The target is an AraC-type helix-turn-helix protein from an unclassified Dehalobacter, possibly just one domain of it. Its site combines helix and loop surfaces, with charged groups beside nonpolar patches.

Target sequence: MMSLLECFIVKINKQSSPEEIIIQMVEISKVFTHAVSVLTCKEFSIHINRALQYIKRYYAEKITLNQLARYLSLSPSYLSSQINKETHLTLAGNINKIRIEQSKDLLLNSNKPIKEIADAVGYNYQNHFNSIFKGIVGMTPLEFRKKGS

The binder is a 126-residue nanobody, numbered sequentially rather than by an antibody scheme.

Starting sequence: QVQLQESGGGLVQAGGSLRLSCAASERIDDLAVIGWFRQGPGKEREFAAAIRISRDRTYYADSVKGRFTISRDNDKNTVYLQMNSLKPDDTAVYYCAAIRPYRPYFPYDQESYDYWGQGTQVTVSS

Here is the predicted structure of the unmutated complex.
């Protein structure tokens, strides 16, 4: 699978004229700008975007609604309502989604015990991690590791 | 940059107790983990104990489990290592170390630790 940038490089290499290169660069810029615009229009409100970035940075730690609301200068009830409305998940659901996604890389790219990976991404108990992982991914962390090895 | 200052080391007879202190230059609530490693004569540095700050979870090496207790005092920005029933094999330089919270980390692995103190000597005599 080629990224947009790789496709751009391949297409430019096939052009010999400076004028053709300029035209293609303008067209690629328009495609890229549109893609960014679509992603931005699909993106969450500024407060929820900031909330999700906070979660992405601190997912391995304890995150409470009150801490996050204070960070964003919002009331906890407003923040909770808006997270649910925009993401269709609770705060805990958003944290779990990010933790599970981050655990996949550790499962595939290290030999660490499942218990240590659960701990590293923010779970106190392996059985809780296993349950959440299976609910989101559809298989246990051990099965996921075996499939990718 | 976080500075860590160990204190409380010294000479103690086997069976005795010592309490080590690690004072941090910033709030320990801003750190993910504070831990203790030790290096005995002619040995590699090894994990002893750690505390994960946000979840108040403790970690111990098997060799010290049941004898050492790690704790913290947020008001003093200090983590303590209470060492009981000390053995000559506990003789080592004890290093305080800390992890920032911005990535996954493994508290048992010294490679996870971003900041290190200068160490304090603990000597346990027969």
């Amino acid at each position: 699978m080629m990224s947009l940038l790789e496709c751009f490089i391949v297409k430019i290499n096939k052009q010999s004229s400076p004028e053709e290169i300029i035209i293609q660069m303008v067209e690629i810029s328009k495609v890229f700008t549109h893609a960014v615009s679509v992603l931005t229009c699909k993106e969450f409100s500024i407060h929820i975007n900031r909330a999700l970035q906070y979660i992405k940075r601190y997912y391995a730690e304890k995150i409470t609604l009150n801490q996050l609301a204070r960070y964003l200068s919002l009331s906890p009830s407003y923040l909770s309502s808006q997270i649910n409305k925009e993401t269709h998940l609770t705060l805990a659901g958003n944290i779990n989604k990010i933790r599970i996604e981050q655990s996949k890389d550790l499962l595939l790219n290290s030999n660490k015990p499942i218990k240590e990976i659960a701990d590293a991404v923010g779970y106190n108990y392996q059985n809780h991690f296993n349950s959440i992982f299976k609910g989101i991914v559809g298989m246990t962390p051990l099965e996921f590791r075996k499939k990718g090895s | 940059q976080v500075q860590l200052q160990e204190s409380g080391g010294g000479l103690v007879q086997a069976g005795g107790s010592l309490r080590l202190s690690c004072a941090a230059s910033e709030r320990i609530d801003d750190l993910a983990v504070i831990g203790w490693f030790r290096q005995g004569p002619g040995k590699e540095r090894e994990f002893a104990a750690a505390i994960r700050i946000s979840r108040d979870r403790t970690y111990y090496a098997d060799s010290v489990k049941g004898r050492f207790t790690i704790s913290r005092d947020n008001d003093k920005n200090t983590v303590y290592l209470q060492m009981n029933s000390l053995k000559p094999d506990d003789t080592a330089v004890y290093y305080c170390a800390a992890i920032r919270p911005y990535r996954p980390y493994f508290p048992y692995d010294q490679e996870s630790y971003d900041y290190w103190g200068q160490g304090t000597q603990v000597t346990v005599s027969s």

The site takes in target residues R57 to K62, L106, K112 and much of E116 to N124, faced by the binder's CDR2 and CDR3 loops. All structures and binding effects here come from a prediction model, not from laboratory work. Each candidate is compared with the parent, the best design so far.

What does D109->N do in the binder's CDR3?

Prediction: The candidate is a poorer predicted binder. D109 forms a salt bridge with target K112, whereas the similarly sized but neutral asparagine only grazes it. The negative charge probably matters here.

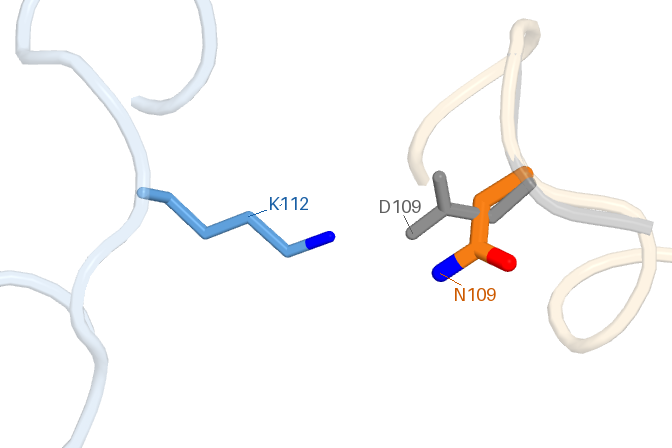
D109->N beside target K112, with the old side chain gray, the new one orange and target residues blue. The close-ups each come from a single predicted structure, whose polar contacts are dashed; the text counts only contacts that most of the models share.

How does Y102->G fare, also in CDR3?

Prediction: By the model, it is more likely to bind, and it becomes the parent. The tyrosine rests against target R57 and Y58; glycine instead makes a backbone-to-backbone hydrogen bond with that arginine. Binder P104 also reaches target V121. Removing the ring may let the loop settle closer.

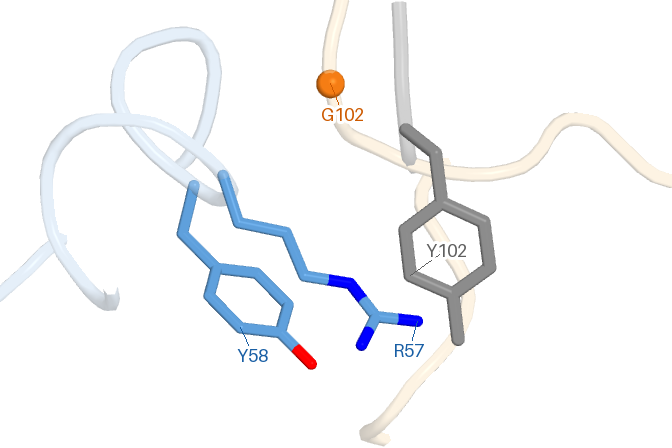
Y102->G with target R57 and Y58.

What follows from F106->I in CDR3?

Prediction: This is a far poorer predicted binder. The phenylalanine lies against target L106, K112, E116 and A120, while isoleucine keeps only K112. A shorter, branched side chain seems unable to cover the patch as a flat ring does.

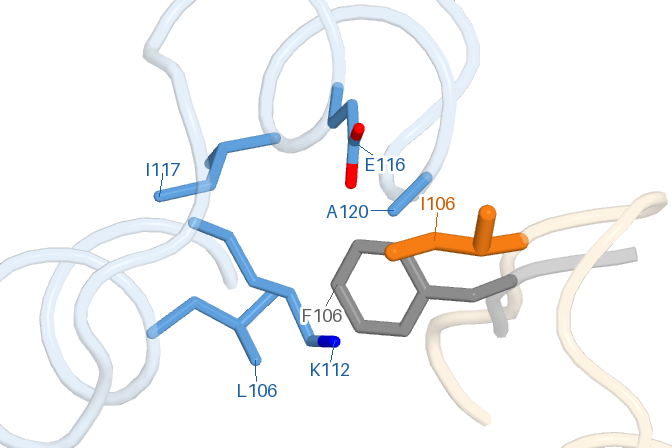
F106->I with target L106, K112, E116, I117 and A120.

What about the binder's R57->K, in CDR2?

Prediction: The result is a better predicted binder and the new parent. Both arginine and lysine form a salt bridge with target D119, so the contacts do not explain the gain.

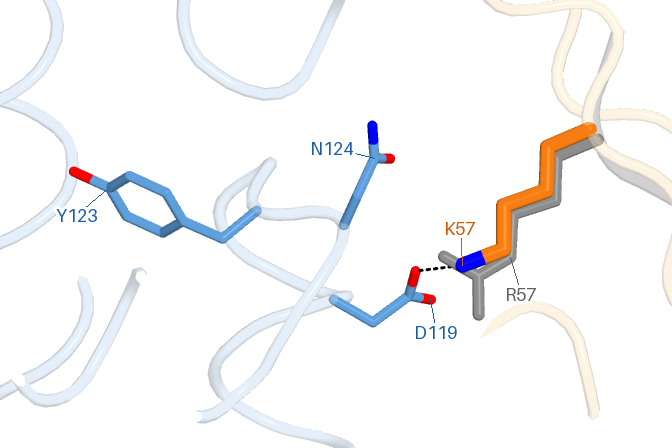
R57->K with target D119, Y123 and N124.

What happens with P101->A in CDR3?

Prediction: Binding is much less likely, by the model. Alanine keeps proline's contact with target Y58 and adds E61. However, binder R52 loses a salt bridge to target E61, and binder Y105 loses a backbone hydrogen bond to target A120. Proline's rigid ring may hold the loop in a shape that supports its neighbours.

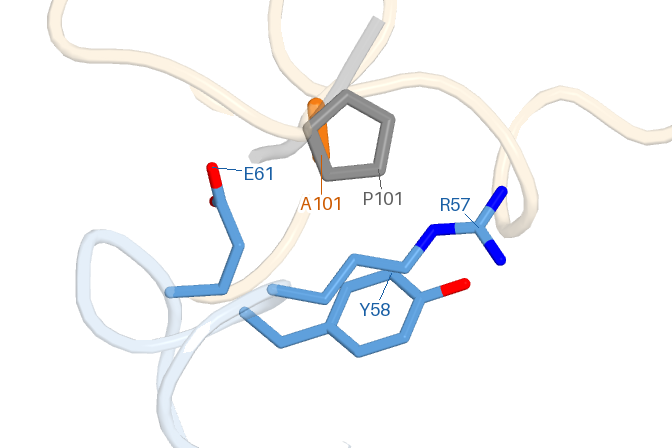
P101->A with target R57, Y58 and E61.

How do E111->S and D114->E fare together in CDR3?

Prediction: The pair makes a poorer predicted binder. Neither position has a lasting contact with the target, before or after, though binder Y105 loses its backbone bond to target A120. The effect may be indirect and cannot be assigned to either substitution.

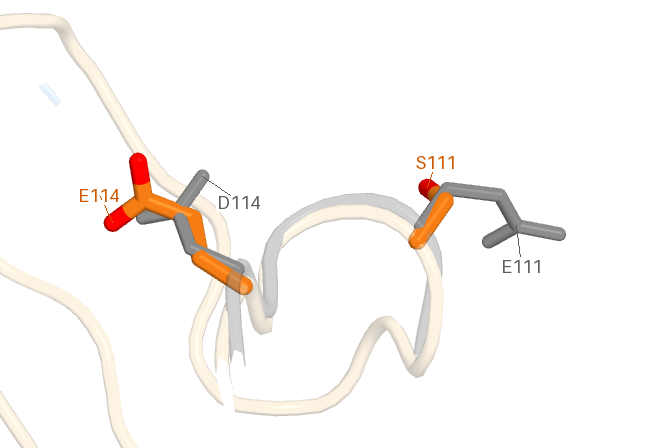
E111->S and D114->E, with no target residue near enough to draw.

What does G102->F do in CDR3?

Prediction: The model finds it far less likely to bind. The ring leans on target R57 and Y58, as the original tyrosine does, and glycine's backbone bond disappears. Binder R52 also loses its salt bridge to target E61, and binder S54 its snug fit against E61 and K62. Both aromatics trail glycine, suggesting that bulk here costs more than it contributes.

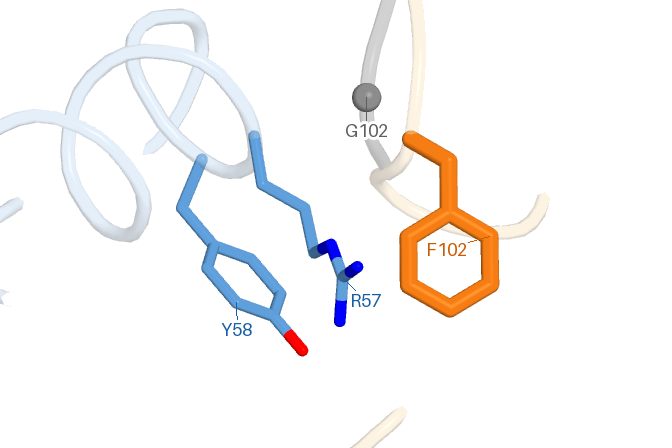
G102->F with target R57 and Y58.

What is the effect of R100->G in CDR3?

Prediction: It gives a much poorer predicted binder. Neither residue engages the target steadily, yet the backbone bond from binder Y105 to target A120 is lost. Glycine may loosen the loop at this position, although the contacts cannot establish that.

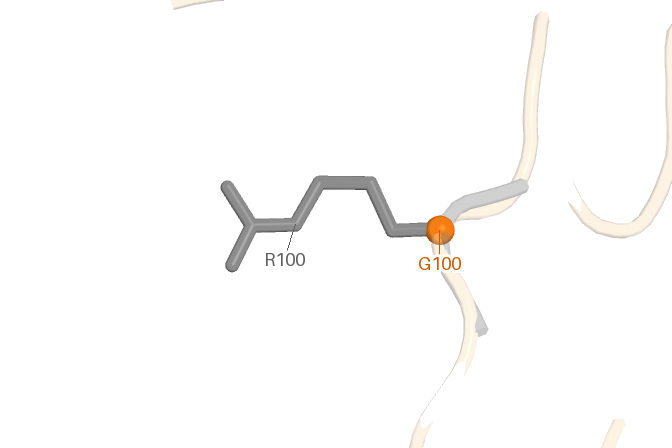
R100->G, with no target residue near enough to draw.

What comes of pairing P107->V with D114->E in CDR3?

Prediction: This candidate is more likely to bind, by the model, and both substitutions pass to the new parent. Position 107 only brushes target D119 either way, and 114 still has no lasting contact. Binder K57 gains a hydrogen bond to the backbone of target N124, and binder P101 meets target E61. Binder G102's backbone bond and R52's salt bridge to target E61 are lost, so neither appears essential. D114->E has now appeared in both a poorer and a better predicted binder, but never alone, so the credit cannot be divided.

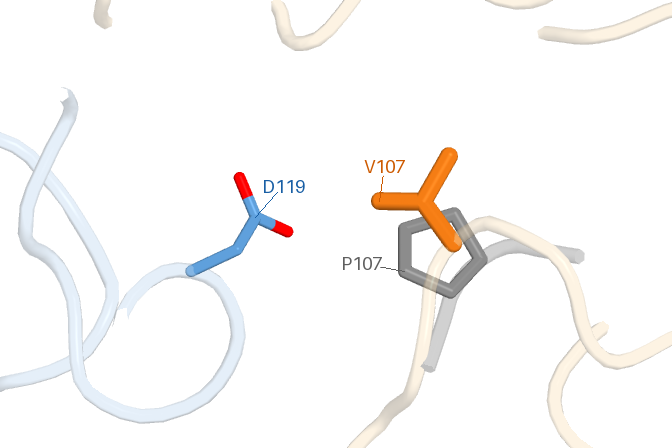
P107->V with target D119.

How does Y59->K in the binder's CDR2 combine with D109->E in CDR3?

Prediction: Together they give a poorer predicted binder. The tyrosine hydrogen-bonds to target D119 and lies against it. Lysine forms a salt bridge there instead, while binder K57 loses its own, perhaps through competition for the same carboxylate. The longer E109 keeps the bridge to target K112. Either substitution could be responsible.

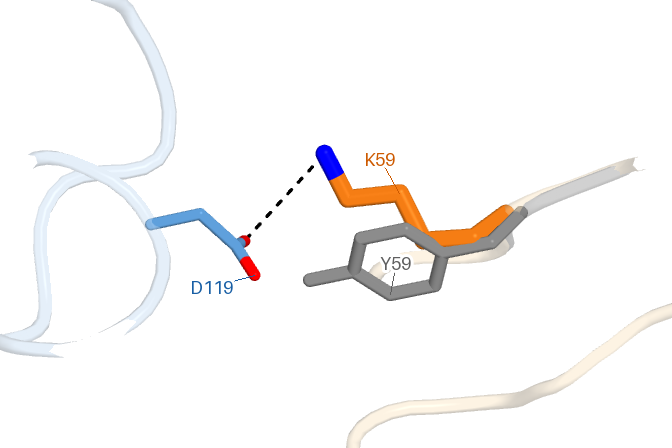
The binder's Y59->K with target D119.

What does A32->K do in CDR1?

Prediction: The candidate is far less likely to bind, by the model. Alanine just skims target E61. Lysine presses against target Y58 and E61 without forming a salt bridge, and binder P101 and Y105 lose their close fit with E61. The long side chain probably crowds them.

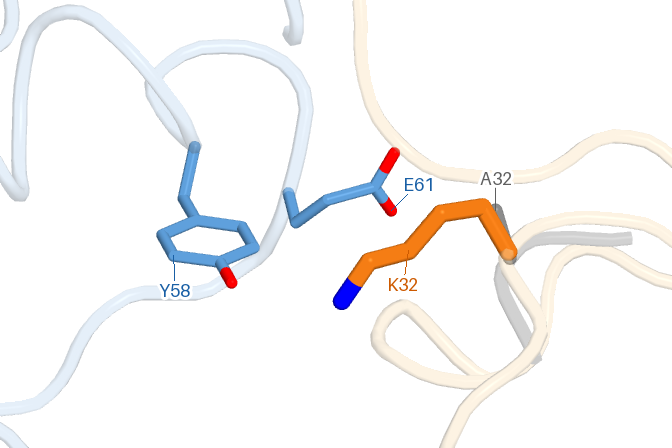
A32->K with target Y58 and E61.

What happens with S54->H and K57->N together in CDR2?

Prediction: A far poorer predicted binder results. Serine hydrogen-bonds to target E61 and the backbone of K62; the larger histidine merely rests against E61. Asparagine makes a hydrogen bond to target N124 but lacks lysine's salt bridge to D119. Binder R55 also shifts from the backbone of target G122 toward A60 and E61. These polar losses plausibly explain the drop, though their shares are unknown.

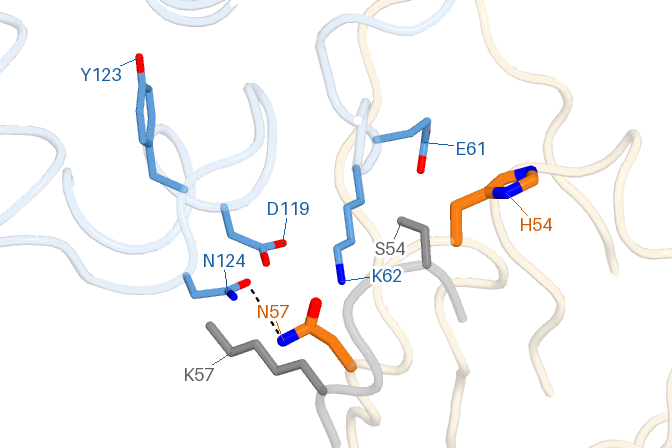
S54->H and K57->N with target E61, K62, D119, Y123 and N124.

How does R52->Y fare in CDR2?

Prediction: By the model, binding is less likely. Arginine hydrogen-bonds to the backbones of target A60 and D119 and forms a salt bridge with D119. Tyrosine keeps the A60 bond and engages E61 but gives up D119, while binder R55 loses its bond to target G122. The new contacts apparently fall short of the old in this setting.

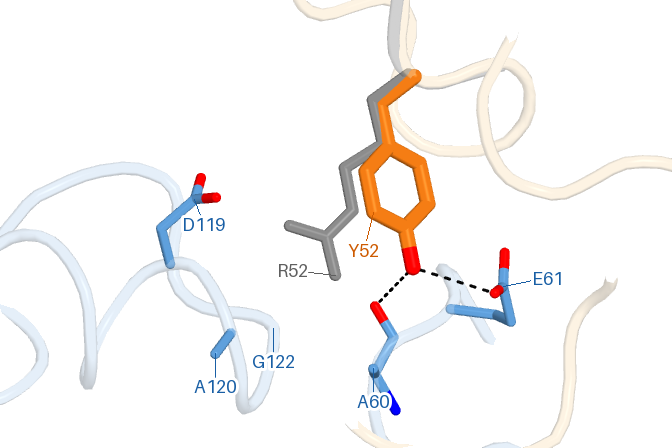
R52->Y with target A60, E61, D119, A120 and G122.

What about R52->W in CDR2 together with Y105->K in CDR3?

Prediction: The candidate is about as likely to bind, by the model, and the parent stays. Tryptophan also gives up target D119, but lies against A60 and E61 and hydrogen-bonds to E61. Lysine abandons Y105's hold on E61 and only grazes target A120. Binder P104 gains contact with target Y59, L106 and A120. Gains may offset losses, so the salt bridge from position 52 seems replaceable in some combinations.

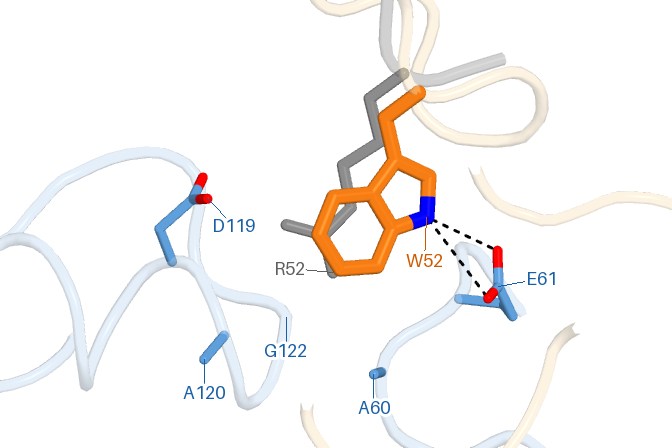
R52->W with target A60, E61, D119, A120 and G122.

What does D109->K do in CDR3?

Prediction: It is a poorer predicted binder. Aspartate bridges to target K112, although it also sits near the like-charged E116. Lysine swaps that bridge for a positive charge beside K112. As with asparagine, losing the acid is the likely cost.

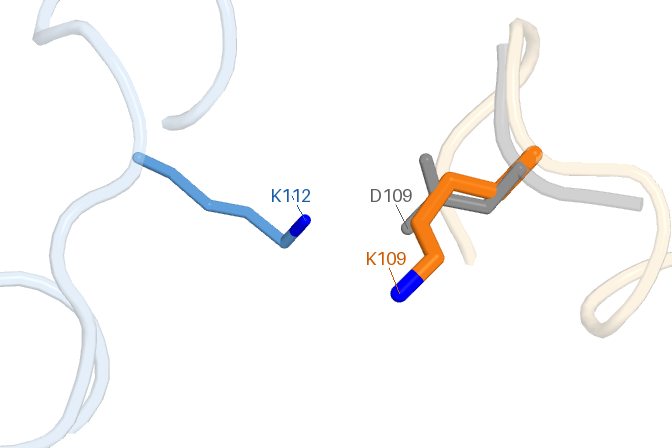
D109->K with target K112.

The best design overall carries R57->K, Y102->G, P107->V and D114->E, and is a far better predicted binder than the starting nanobody, with a confidently modelled interface.

Final sequence: QVQLQESGGGLVQAGGSLRLSCAASERIDDLAVIGWFRQGPGKEREFAAAIRISRDKTYYADSVKGRFTISRDNDKNTVYLQMNSLKPDDTAVYYCAAIRPGRPYFVYDQESYEYWGQGTQVTVSS

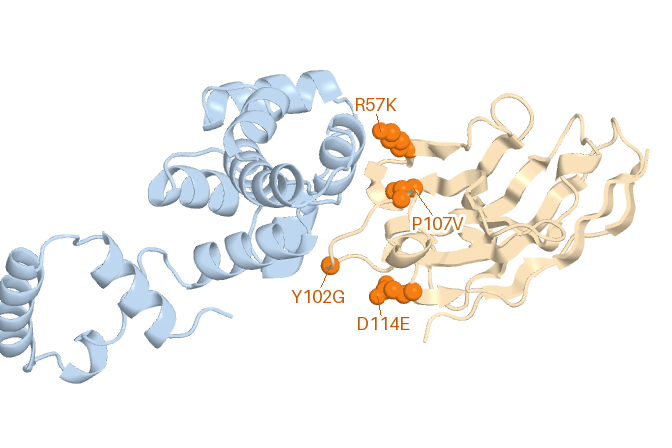
The final complex, with the target pale blue, the binder pale orange and side chains that differ from the start as orange spheres.

Against this target, the predictions favor surrounding D119 with positive charges and hydrogen-bond donors, supplied by binder R52, R55, K57 and Y59, with lysine preferred to arginine at 57. Target E61 is met by the small, polar S54 and by Y105 of the binder. In CDR3, the predictions favor an aromatic ring at 106 for the patch around target L106 and A120, aspartate at 109 facing target K112, and proline at 101 followed by glycine at 102, beside target R57 and Y58.

They disfavor aromatic bulk at binder position 102, a long lysine at 32, a neutral or positive residue at 109, and glycine at 100, even though that position has no steady hold on the target.